The target is acylphosphatase, with this sequence: MQLELKRDGKKMVQVKVRIYGSVQGVFFRHSARKEAERLGLTGWVRNSDDGSVEAIAEGSKDKLEEFVAWCKKGPTAAEVEKVQVEWNEADENLERFEIV

The starting binder is a nanobody, numbered sequentially along its chain: EVQLVESGGGLVQPGGSLRLSCAASGYTSGILSTGWYRQAPGKGREFVAAILRDGTTKYADSVKGRFTISRDNSKNTVYLQMNSLRAEDTAVYYCAADDALSTDDPYWGQGTQVTVSS

Predicted complex (target, then binder):
């Protein structure tokens, strides 16, 4: 039996996204952090060597679904082609949303 | 390290034009795009336009057809030509650069004020 993690009385969940397209050098990481902060999410975002943007976010599932929907569009300068989404158990050690 | 210096802001009547400049200095070879954000009083910074290393330009819907971003590589300078200005364009305009090597936010300039008023 595992303990259920909660924030603000809601079950904590984690999502991992990998975002493909014209997504690096277009202010994606900055925009993703701003969106995550607006949604009250913790986690991180980075540029990956294969040209994708990778993020992990934690929070309530409804806010994470909003974050994933945002990732499918991205900031204005980006052209998102594909988003891979993986849902996981939360890891409670994340205090804020950072660019890494 | 990259430094960005904006210039060209000012007071202009509705329907008027301004040209903003953003001069980049320091280690600029890692910059992937340079662009403009703006911040009106009491609001967050919003995207305006960007020019990518390959010359591709992007615009917020609110400025398409009125603003043009361009670059002069010999001067390491990016320009924002703003035509048909409206009161809602009033803001501090910030130059921003997204860098391949950055592990933090983009580089930001200090901003230049644009005021559109009768």
């Amino acid at each position: 039996m595992q303990l259920e993690l909660k924030r603000d009385g809601k079950k904590m969940v984690q999502v991992k996204v990998r975002i493909y397209g014209s997504v690096q050098g277009v202010f994606f990481r900055h925009s993703a952090r701003k969106e995550a902060e607006r949604l009250g999410l913790t986690g991180w975002v980075r540029n990956s060597d294969d040209g994708s943007v990778e993020a992990i976010a934690e929070g309530s599932k409804d806010k994470l679904e909003e974050f994933v929907a945002w990732c499918k569009k991205g900031p204005t300068a980006a052209e998102v082609e594909k988003v891979q989404v993986e849902w996981n158990e939360a890891d409670e050690n994340l205090e804020r949303f950072e660019i890494v | 390290e990259v430094q960005l210096v904006e210039s060209g802001g000012g007071l202009v009547q509705p329907g008027g034009s301004l040209r903003l400049s953003c001069a980049a200095s320091g280690y600029t070879s890692g910059i992937l795009s340079t662009g403009w954000y703006r911040q009106a009083p009491g609001k967050g910074r919003e995207f305006v336009a960007a020019i990518l290393r390959d010359g591709t330009t992007k615009y917020a819907d609110s400025v398409k057809g009125r603003f043009t971003i361009s670059r002069d590589n010999s001067k390491n300078t990016v320009y924002l030509q703003m035509n048909s200005l409206r009161a809602e364009d009033t803001a501090v305009y910030y130059c921003a650069a997204d860098d391949a090597l950055s592990t933090d936010d983009p580089y930001w300039g200090q901003g230049t004020q644009v005021t559109v008023s009768s």

All structures and binding effects described here are model predictions, and none is an experimental finding.

The first round changed the binder at Ser33→Trp in CDR1 and at Ala50→Leu and Lys58→His in CDR2. It came out far behind the starting design in the prediction, with no reliable placement on the target. Ser33 had hydrogen-bonded to the backbone of target Gly25, Ala50 had grazed target Phe27, and Lys58 had formed a salt bridge with target Glu79. Added bulk or lost charge could have been responsible. The starting design remained the template, the best design so far on which each round was built.

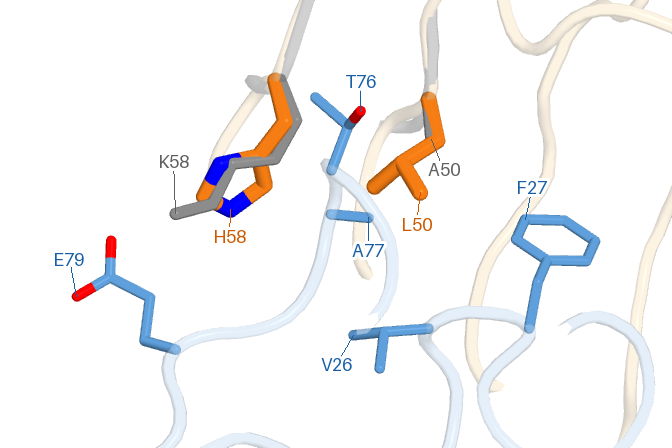
Lys58→His and Ala50→Leu laid onto the template's pose near target Phe27, Ala77 and Glu79, with old side chains gray, new ones orange and target residues blue. Here and below, any dashes link polar atoms that lie close in one sampled model; a bond that most other predictions lack is treated as absent in the text.

Round two made Ala97→Met, Asp98→Tyr, Asp105→Gln and Pro106→Thr in CDR3. The calculation strongly disfavored the set and found no dependable binding mode. Binder Asp98 had hydrogen-bonded to the backbone of target Val26 and Phe27 and paired with target Arg29, while binder Asp105 had paired with target Arg33. Removing both negative charges from a positive patch was a plausible cause.

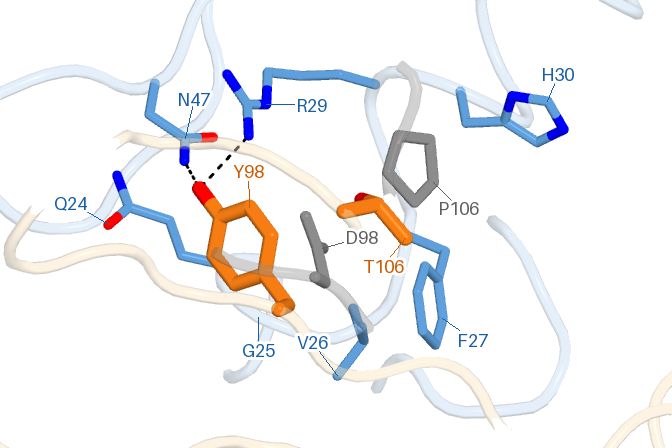
Asp98→Tyr and Pro106→Thr with target Val26, Phe27, Arg29 and His30.

Ser33→Arg was tried alone in round three and ranked far lower than the template. The model could not place this binder with confidence. Serine had sat within hydrogen-bonding distance of the target backbone at Gly25, so there was probably too little room for a long side chain.

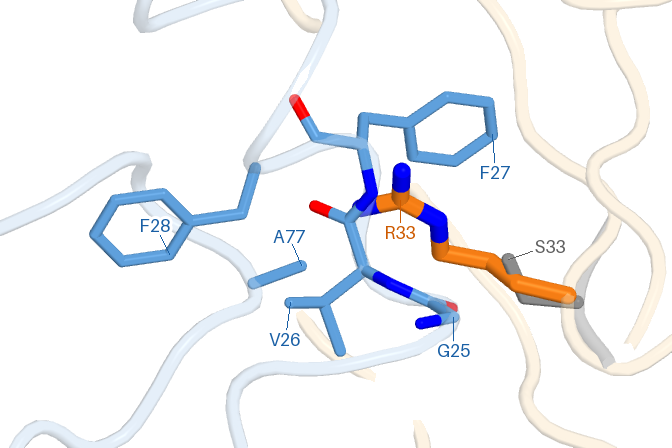
Ser33→Arg laid onto the template's pose beside target Gly25, Val26 and Phe27.

Round four combined Lys58→Glu with Ala96→Gly, Ser102→Val and Asp104→Thr in CDR3, and came out behind. Binder Glu58 still rested against target Ala77, but it put a negative charge beside target Glu79, where lysine had made a salt bridge. Binder Gly96 also lost most of alanine's contact with target Phe27. Either could have hurt, whereas positions 102 and 104 kept their earlier contacts.

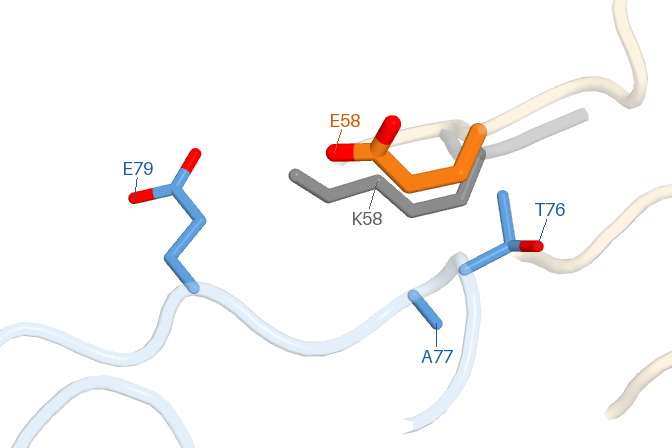
Lys58→Glu with target Thr76, Ala77 and Glu79.

In round five, the single CDR1 change Thr34→Met was favored by the calculation and became the template. Threonine had made no steady contact, and the longer, nonpolar methionine just reached target Phe27. That light touch hardly explained the gain, especially as other contacts faded, including the hydrogen bond from binder Asp105 to target His30.

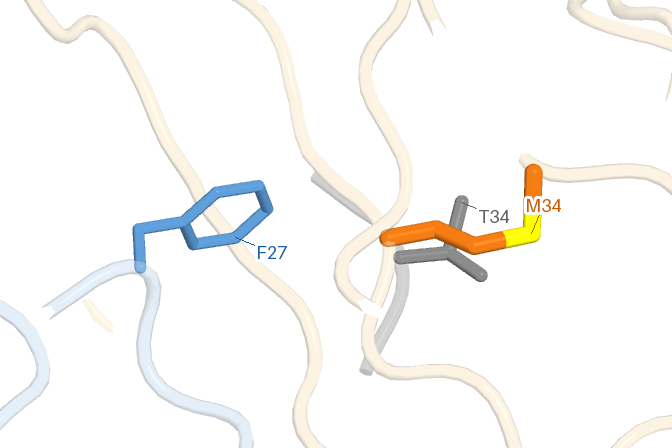
Thr34→Met with target Phe27.

Round six introduced Asp98→Ser, Ser102→Asn and Asp104→Lys, and the variant ranked far below the new template. Binder Ser98 still lay against target Gly25 and Phe27, but the backbone hydrogen bonds and the salt bridge to target Arg29 were gone. The backbone of binder Asp99 also let go of Arg29. This suggested that filling position 98 could not substitute for its carboxylate.

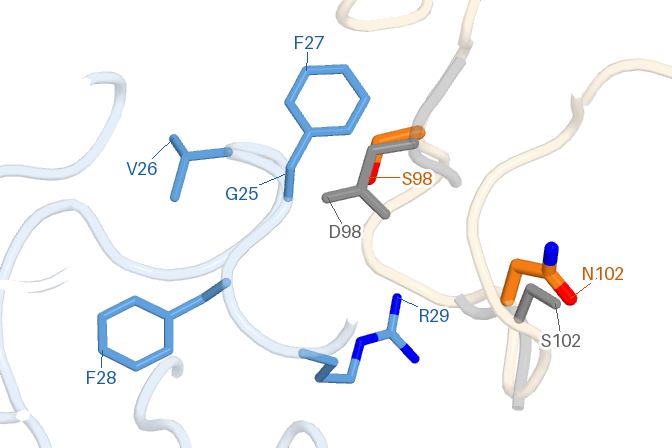
Asp98→Ser and Ser102→Asn with target Gly25, Val26, Phe27 and Arg29.

Round seven paired Arg53→Asn in CDR2 with Asp99→His, Asp104→Arg and Pro106→Val. The prediction put it about level with the template, which was retained. Binder His99 kept the hydrogen bond to target Arg29, understandably, since that bond used the binder's main chain. Valine covered target Phe27 and His30 as proline had, and positions 53 and 104 had been peripheral from the outset.

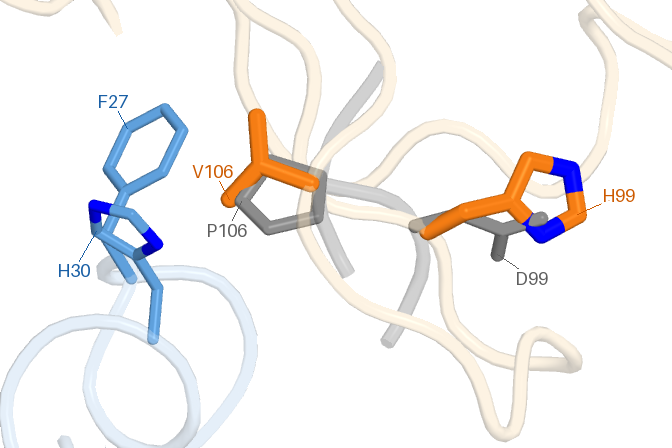
Pro106→Val and Asp99→His with target Phe27 and His30.

With Asp98→Leu, Ser102→Gly and Asp104→Glu, round eight fell far behind in the prediction. Leucine resembles aspartate in shape and nestled against target Gly25, Val26 and Phe27, but its side chain could neither accept hydrogen bonds nor pair with target Arg29. Binder positions 99 and 102 lost their backbone bonds to that arginine too. Nonpolar contact seemed a poor exchange for this polar network.

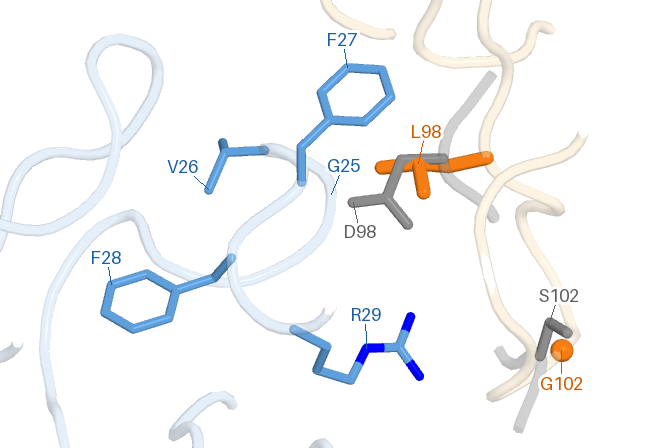
Asp98→Leu and Ser102→Gly with target Gly25, Val26, Phe27 and Arg29.

Round nine made Ser33→Arg together with the CDR3 changes Asp99→Asn and Thr103→Asp. It was heavily disfavored, and its position on the target was uncertain. Binder Thr103 had touched target Val100, a nonpolar side chain unlikely to welcome aspartate. However, Arg33 in the binder had already caused a similar drop alone, so little could be learned about its companions.

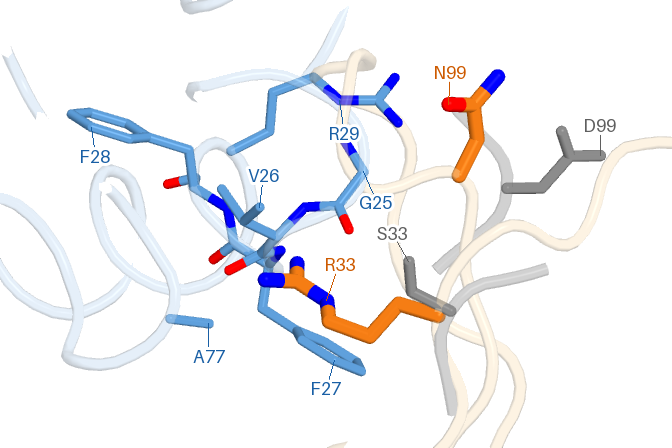
Ser33→Arg and Asp99→Asn laid onto the template's pose near target Gly25, Phe27 and Arg29.

Round ten brought Ser33→Gly, Leu101→Arg, Ser102→Asn and Pro106→Val, which came out ahead and together formed the next template. In CDR3, the backbone of Arg101 hydrogen-bonded to target Arg29, where leucine had made no steady contact. Binder Asn102 settled against target Arg46, Asn47 and Val100 and bonded to the Asn47 backbone, a job suited to its amide. Binder Gly33 gave up serine's hydrogen bond, suggesting that small size mattered more there, and Val106 preserved proline's contacts. No single change could be credited, and Asn102 had not made these contacts in round six.

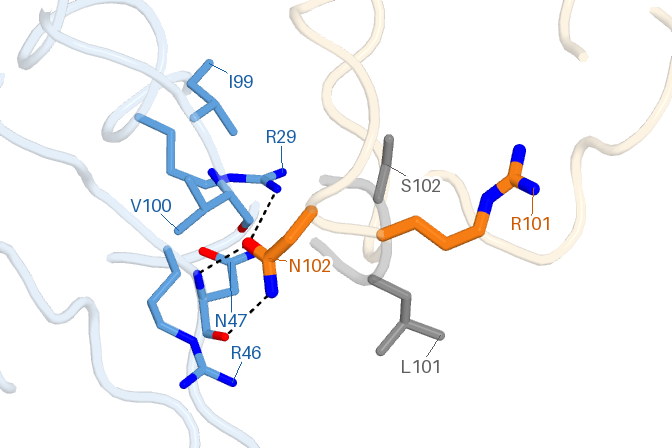
Ser102→Asn and Leu101→Arg with target Arg29, Arg46, Asn47 and Val100, the old binder laid onto the new pose.

Round eleven tested Asp98→Tyr alone. It ranked far lower and yielded no trustworthy complex. In the template, aspartate had bonded to the backbone of target Gly25, Val26 and Phe27 while pairing with Arg29. Backbone NH groups beside an arginine make a natural site for a small anion, which a bulky, neutral ring presumably could not replace.

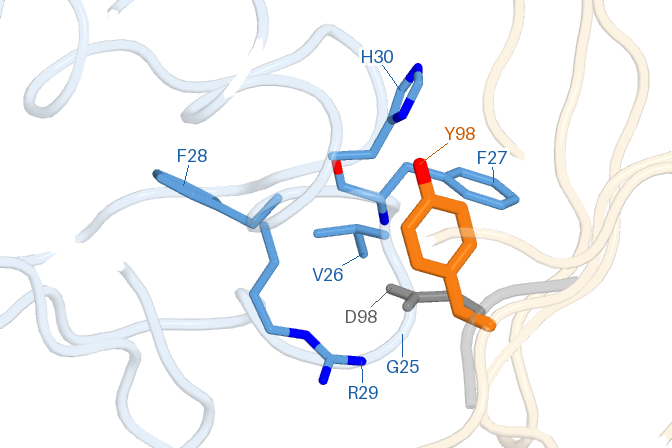
Asp98→Tyr laid onto the template's pose beside target Gly25, Val26, Phe27 and Arg29.

The calculation next weighed Thr56→Ser in CDR2 with Ala100→Glu and Asp104→His in CDR3, and favored this twelfth round, making it the template. The backbone of binder Glu100 hydrogen-bonded to target Asn47, which alanine had only brushed, and binder Asp105 gained contact with target His30. Ser56 stayed clear of the target, and His104 skimmed target Ile99. Since the new bond did not use the glutamate side chain, a subtle adjustment of the loop may have been involved.

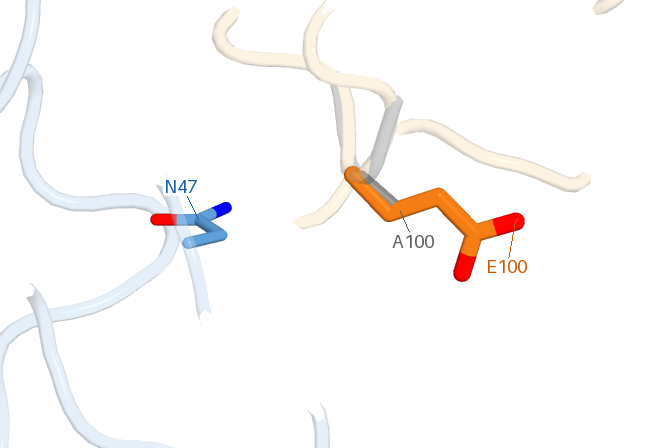
Ala100→Glu with target Asn47.

Round thirteen, with Lys58→Asp, Asp98→Ile and Val106→Leu, ranked far lower. No convincing docked arrangement emerged. The changes removed the binder's salt-bridge partners for both target Glu79 and target Arg29, and enlarged the side chain facing target Phe27 and His30. The charge changes were the likelier culprits, given earlier rounds.

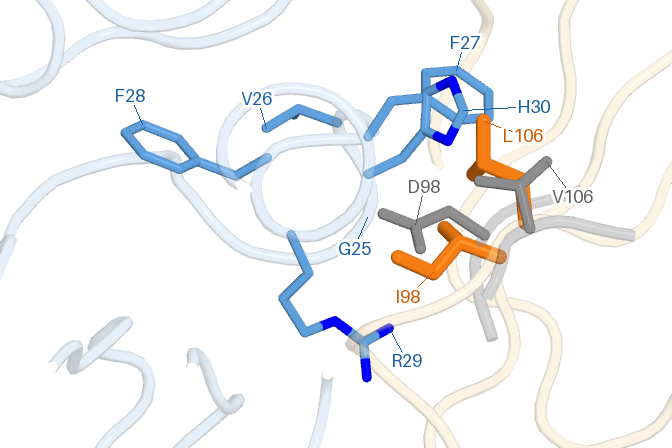
Asp98→Ile and Val106→Leu laid onto the template's pose near target Phe27, Arg29 and His30.

Ala50→Phe, alone in round fourteen, came out far behind. Alanine had only skimmed target Phe27 and Ala77, whereas the new ring pressed against both and reached Gly25 and Val26. Meanwhile, the binder's framework residue Phe47 lost its contact with target Phe27. The ring probably crowded space that the target loop needed, as leucine may have done in round one. More contact at one position had not meant a better interface.

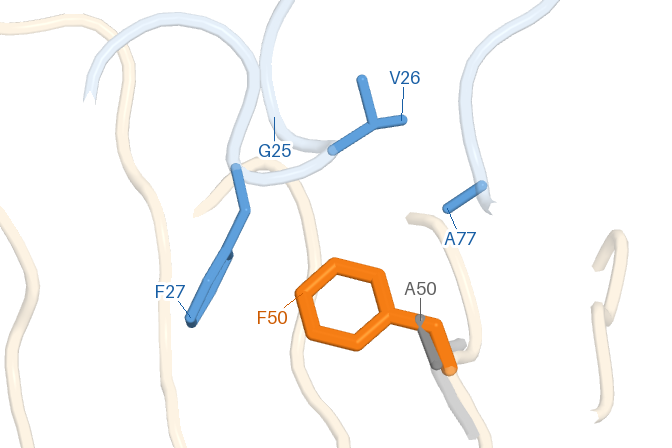
Ala50→Phe with target Gly25, Val26, Phe27 and Ala77.

Round fifteen made Ala96→Trp, Asp105→Tyr and Val106→Gln, and was strongly disfavored. Binder Trp96 reached target Val26 and Phe27, but the framework residues Tyr37 and Phe47 lost their hold on Phe27, again suggesting crowding. Binder Tyr105 made no steady contact, forfeiting aspartate's salt bridge to target Arg33 and hydrogen bond to target His30. A new bond from binder Gln106 to His30 evidently did not compensate.

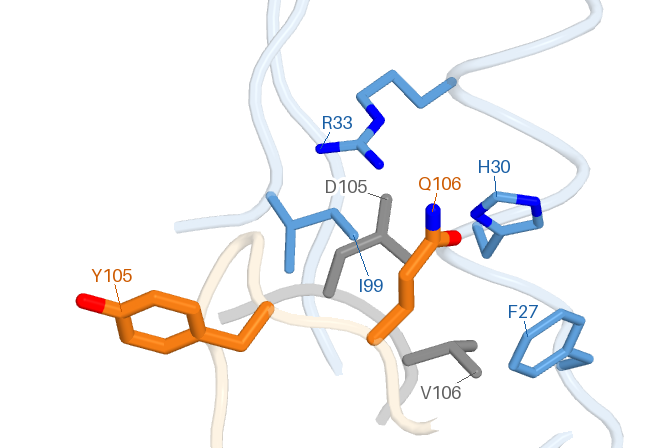
Asp105→Tyr and Val106→Gln with target Phe27, His30, Arg33 and Ile99.

In round sixteen, Met34→Thr, Glu100→Ala, Asn102→Ser and His104→Arg together ranked below the template. Binder Ser102 bonded to target Arg29 through its backbone but lacked asparagine's contacts with target Arg46, Asn47 and Val100. Binder Arg101 also lost its bond to Arg29. Binder Ala100 kept the backbone bond to Asn47, showing that it did not require glutamate. Position 102 offered the clearest explanation, although the earlier gain from Met34 had also been undone.

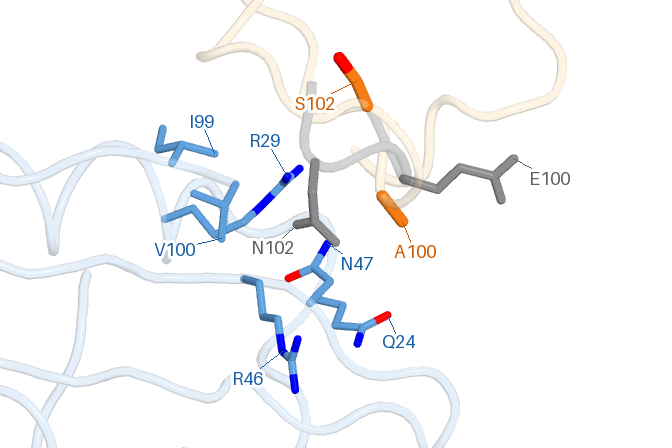
Asn102→Ser and Glu100→Ala with target Arg29, Arg46, Asn47 and Val100.

Round seventeen combined Tyr59→Gln in CDR2 with Asp99→Gln, Arg101→Gln and Asn102→Ser, and came out behind. Contacts at binder positions 59 and 99 were unchanged. Gln101, however, drifted from target Arg29, while Ser102 and Glu100 made no hydrogen bond to target Asn47. The binder's CDR3 appeared to grip this region less well, though the loss could not be assigned to one change.

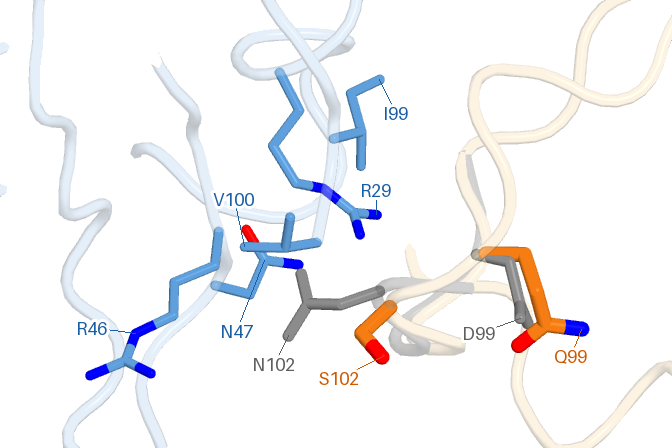
Asn102→Ser and Asp99→Gln with target Arg29, Arg46, Asn47 and Val100.

Round eighteen made Leu32→Trp in CDR1 along with Asp98→Gly, Asp99→Lys and Asp105→Glu. The prediction placed it far behind and could not settle on a binding geometry. Binder Leu32 had rested against target Gln24 and Gly25, where tryptophan may have been too large. Glycine at 98 also stripped away the carboxylate that had engaged the target loop and Arg29, probably reason enough for the drop.

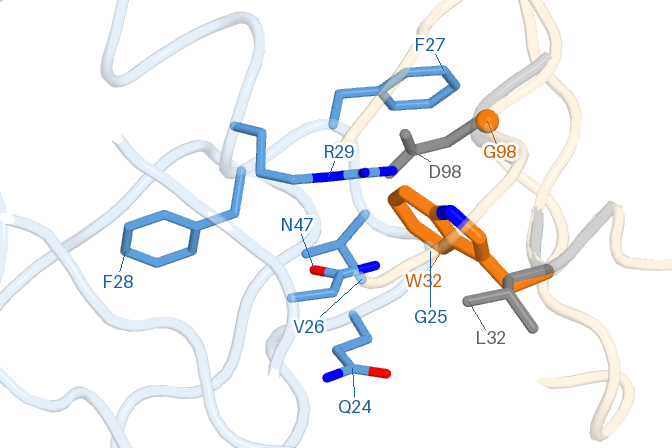
Asp98→Gly and Leu32→Trp laid onto the template's pose near target Gln24, Gly25, Phe27 and Arg29.

Leu32→Glu was the only change in round nineteen, and it ranked lower. Glutamate kept the contact with target Gly25 but lost Gln24, and binder Phe47 slipped off target Ala77. A charged group with no salt-bridge partner seemed to suit this spot less well than leucine.

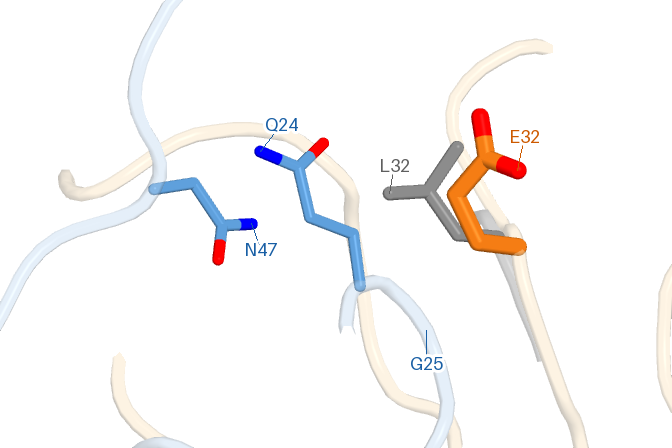
Leu32→Glu with target Gln24, Gly25 and Asn47.

The best design overall was the template from round twelve, which ranked far above the start and had a confidently predicted interface. It carried Ser33→Gly, Thr34→Met, Thr56→Ser, Ala100→Glu, Leu101→Arg, Ser102→Asn, Asp104→His and Pro106→Val.

Its sequence was: EVQLVESGGGLVQPGGSLRLSCAASGYTSGILGMGWYRQAPGKGREFVAAILRDGSTKYADSVKGRFTISRDNSKNTVYLQMNSLRAEDTAVYYCAADDERNTHDVYWGQGTQVTVSS

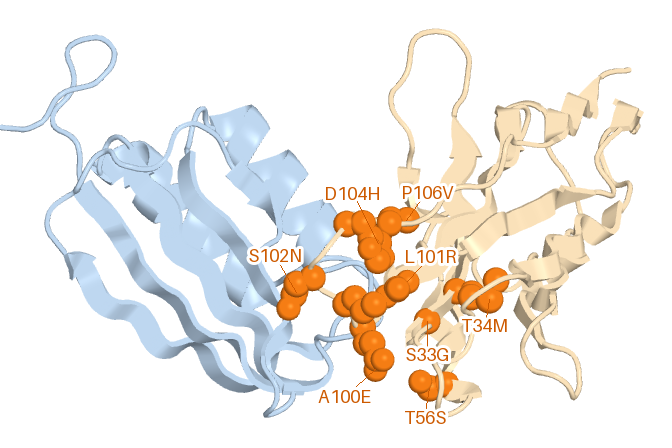
The whole final complex, with the target pale blue, the binder pale orange and side chains that differ from the start as orange spheres.

Above all, the predictions favored aspartate at binder position 98, facing the backbone of target Gly25 to Phe27 and the charge of Arg29. Every design that replaced it ranked far lower. Around target Phe27 they favored the binder's aromatic Tyr37 and Phe47, compact Ala96 and Val106, and methionine at 34. Nearby, leucine suited positions 32 and 52, against target Gln24 to Val26.

Farther out, the favored designs paired binder Lys58 with target Glu79 and binder Asp105 with target His30 and Arg33. They also set binder Asn102 against target Asn47, supported by backbone hydrogen bonds from positions 99 to 101. Evidence for these choices came only from combined changes. The calculation argued against bulky side chains at binder positions 33 and 50, probably also at 96, and against negative charge at 32 or beside target Glu79.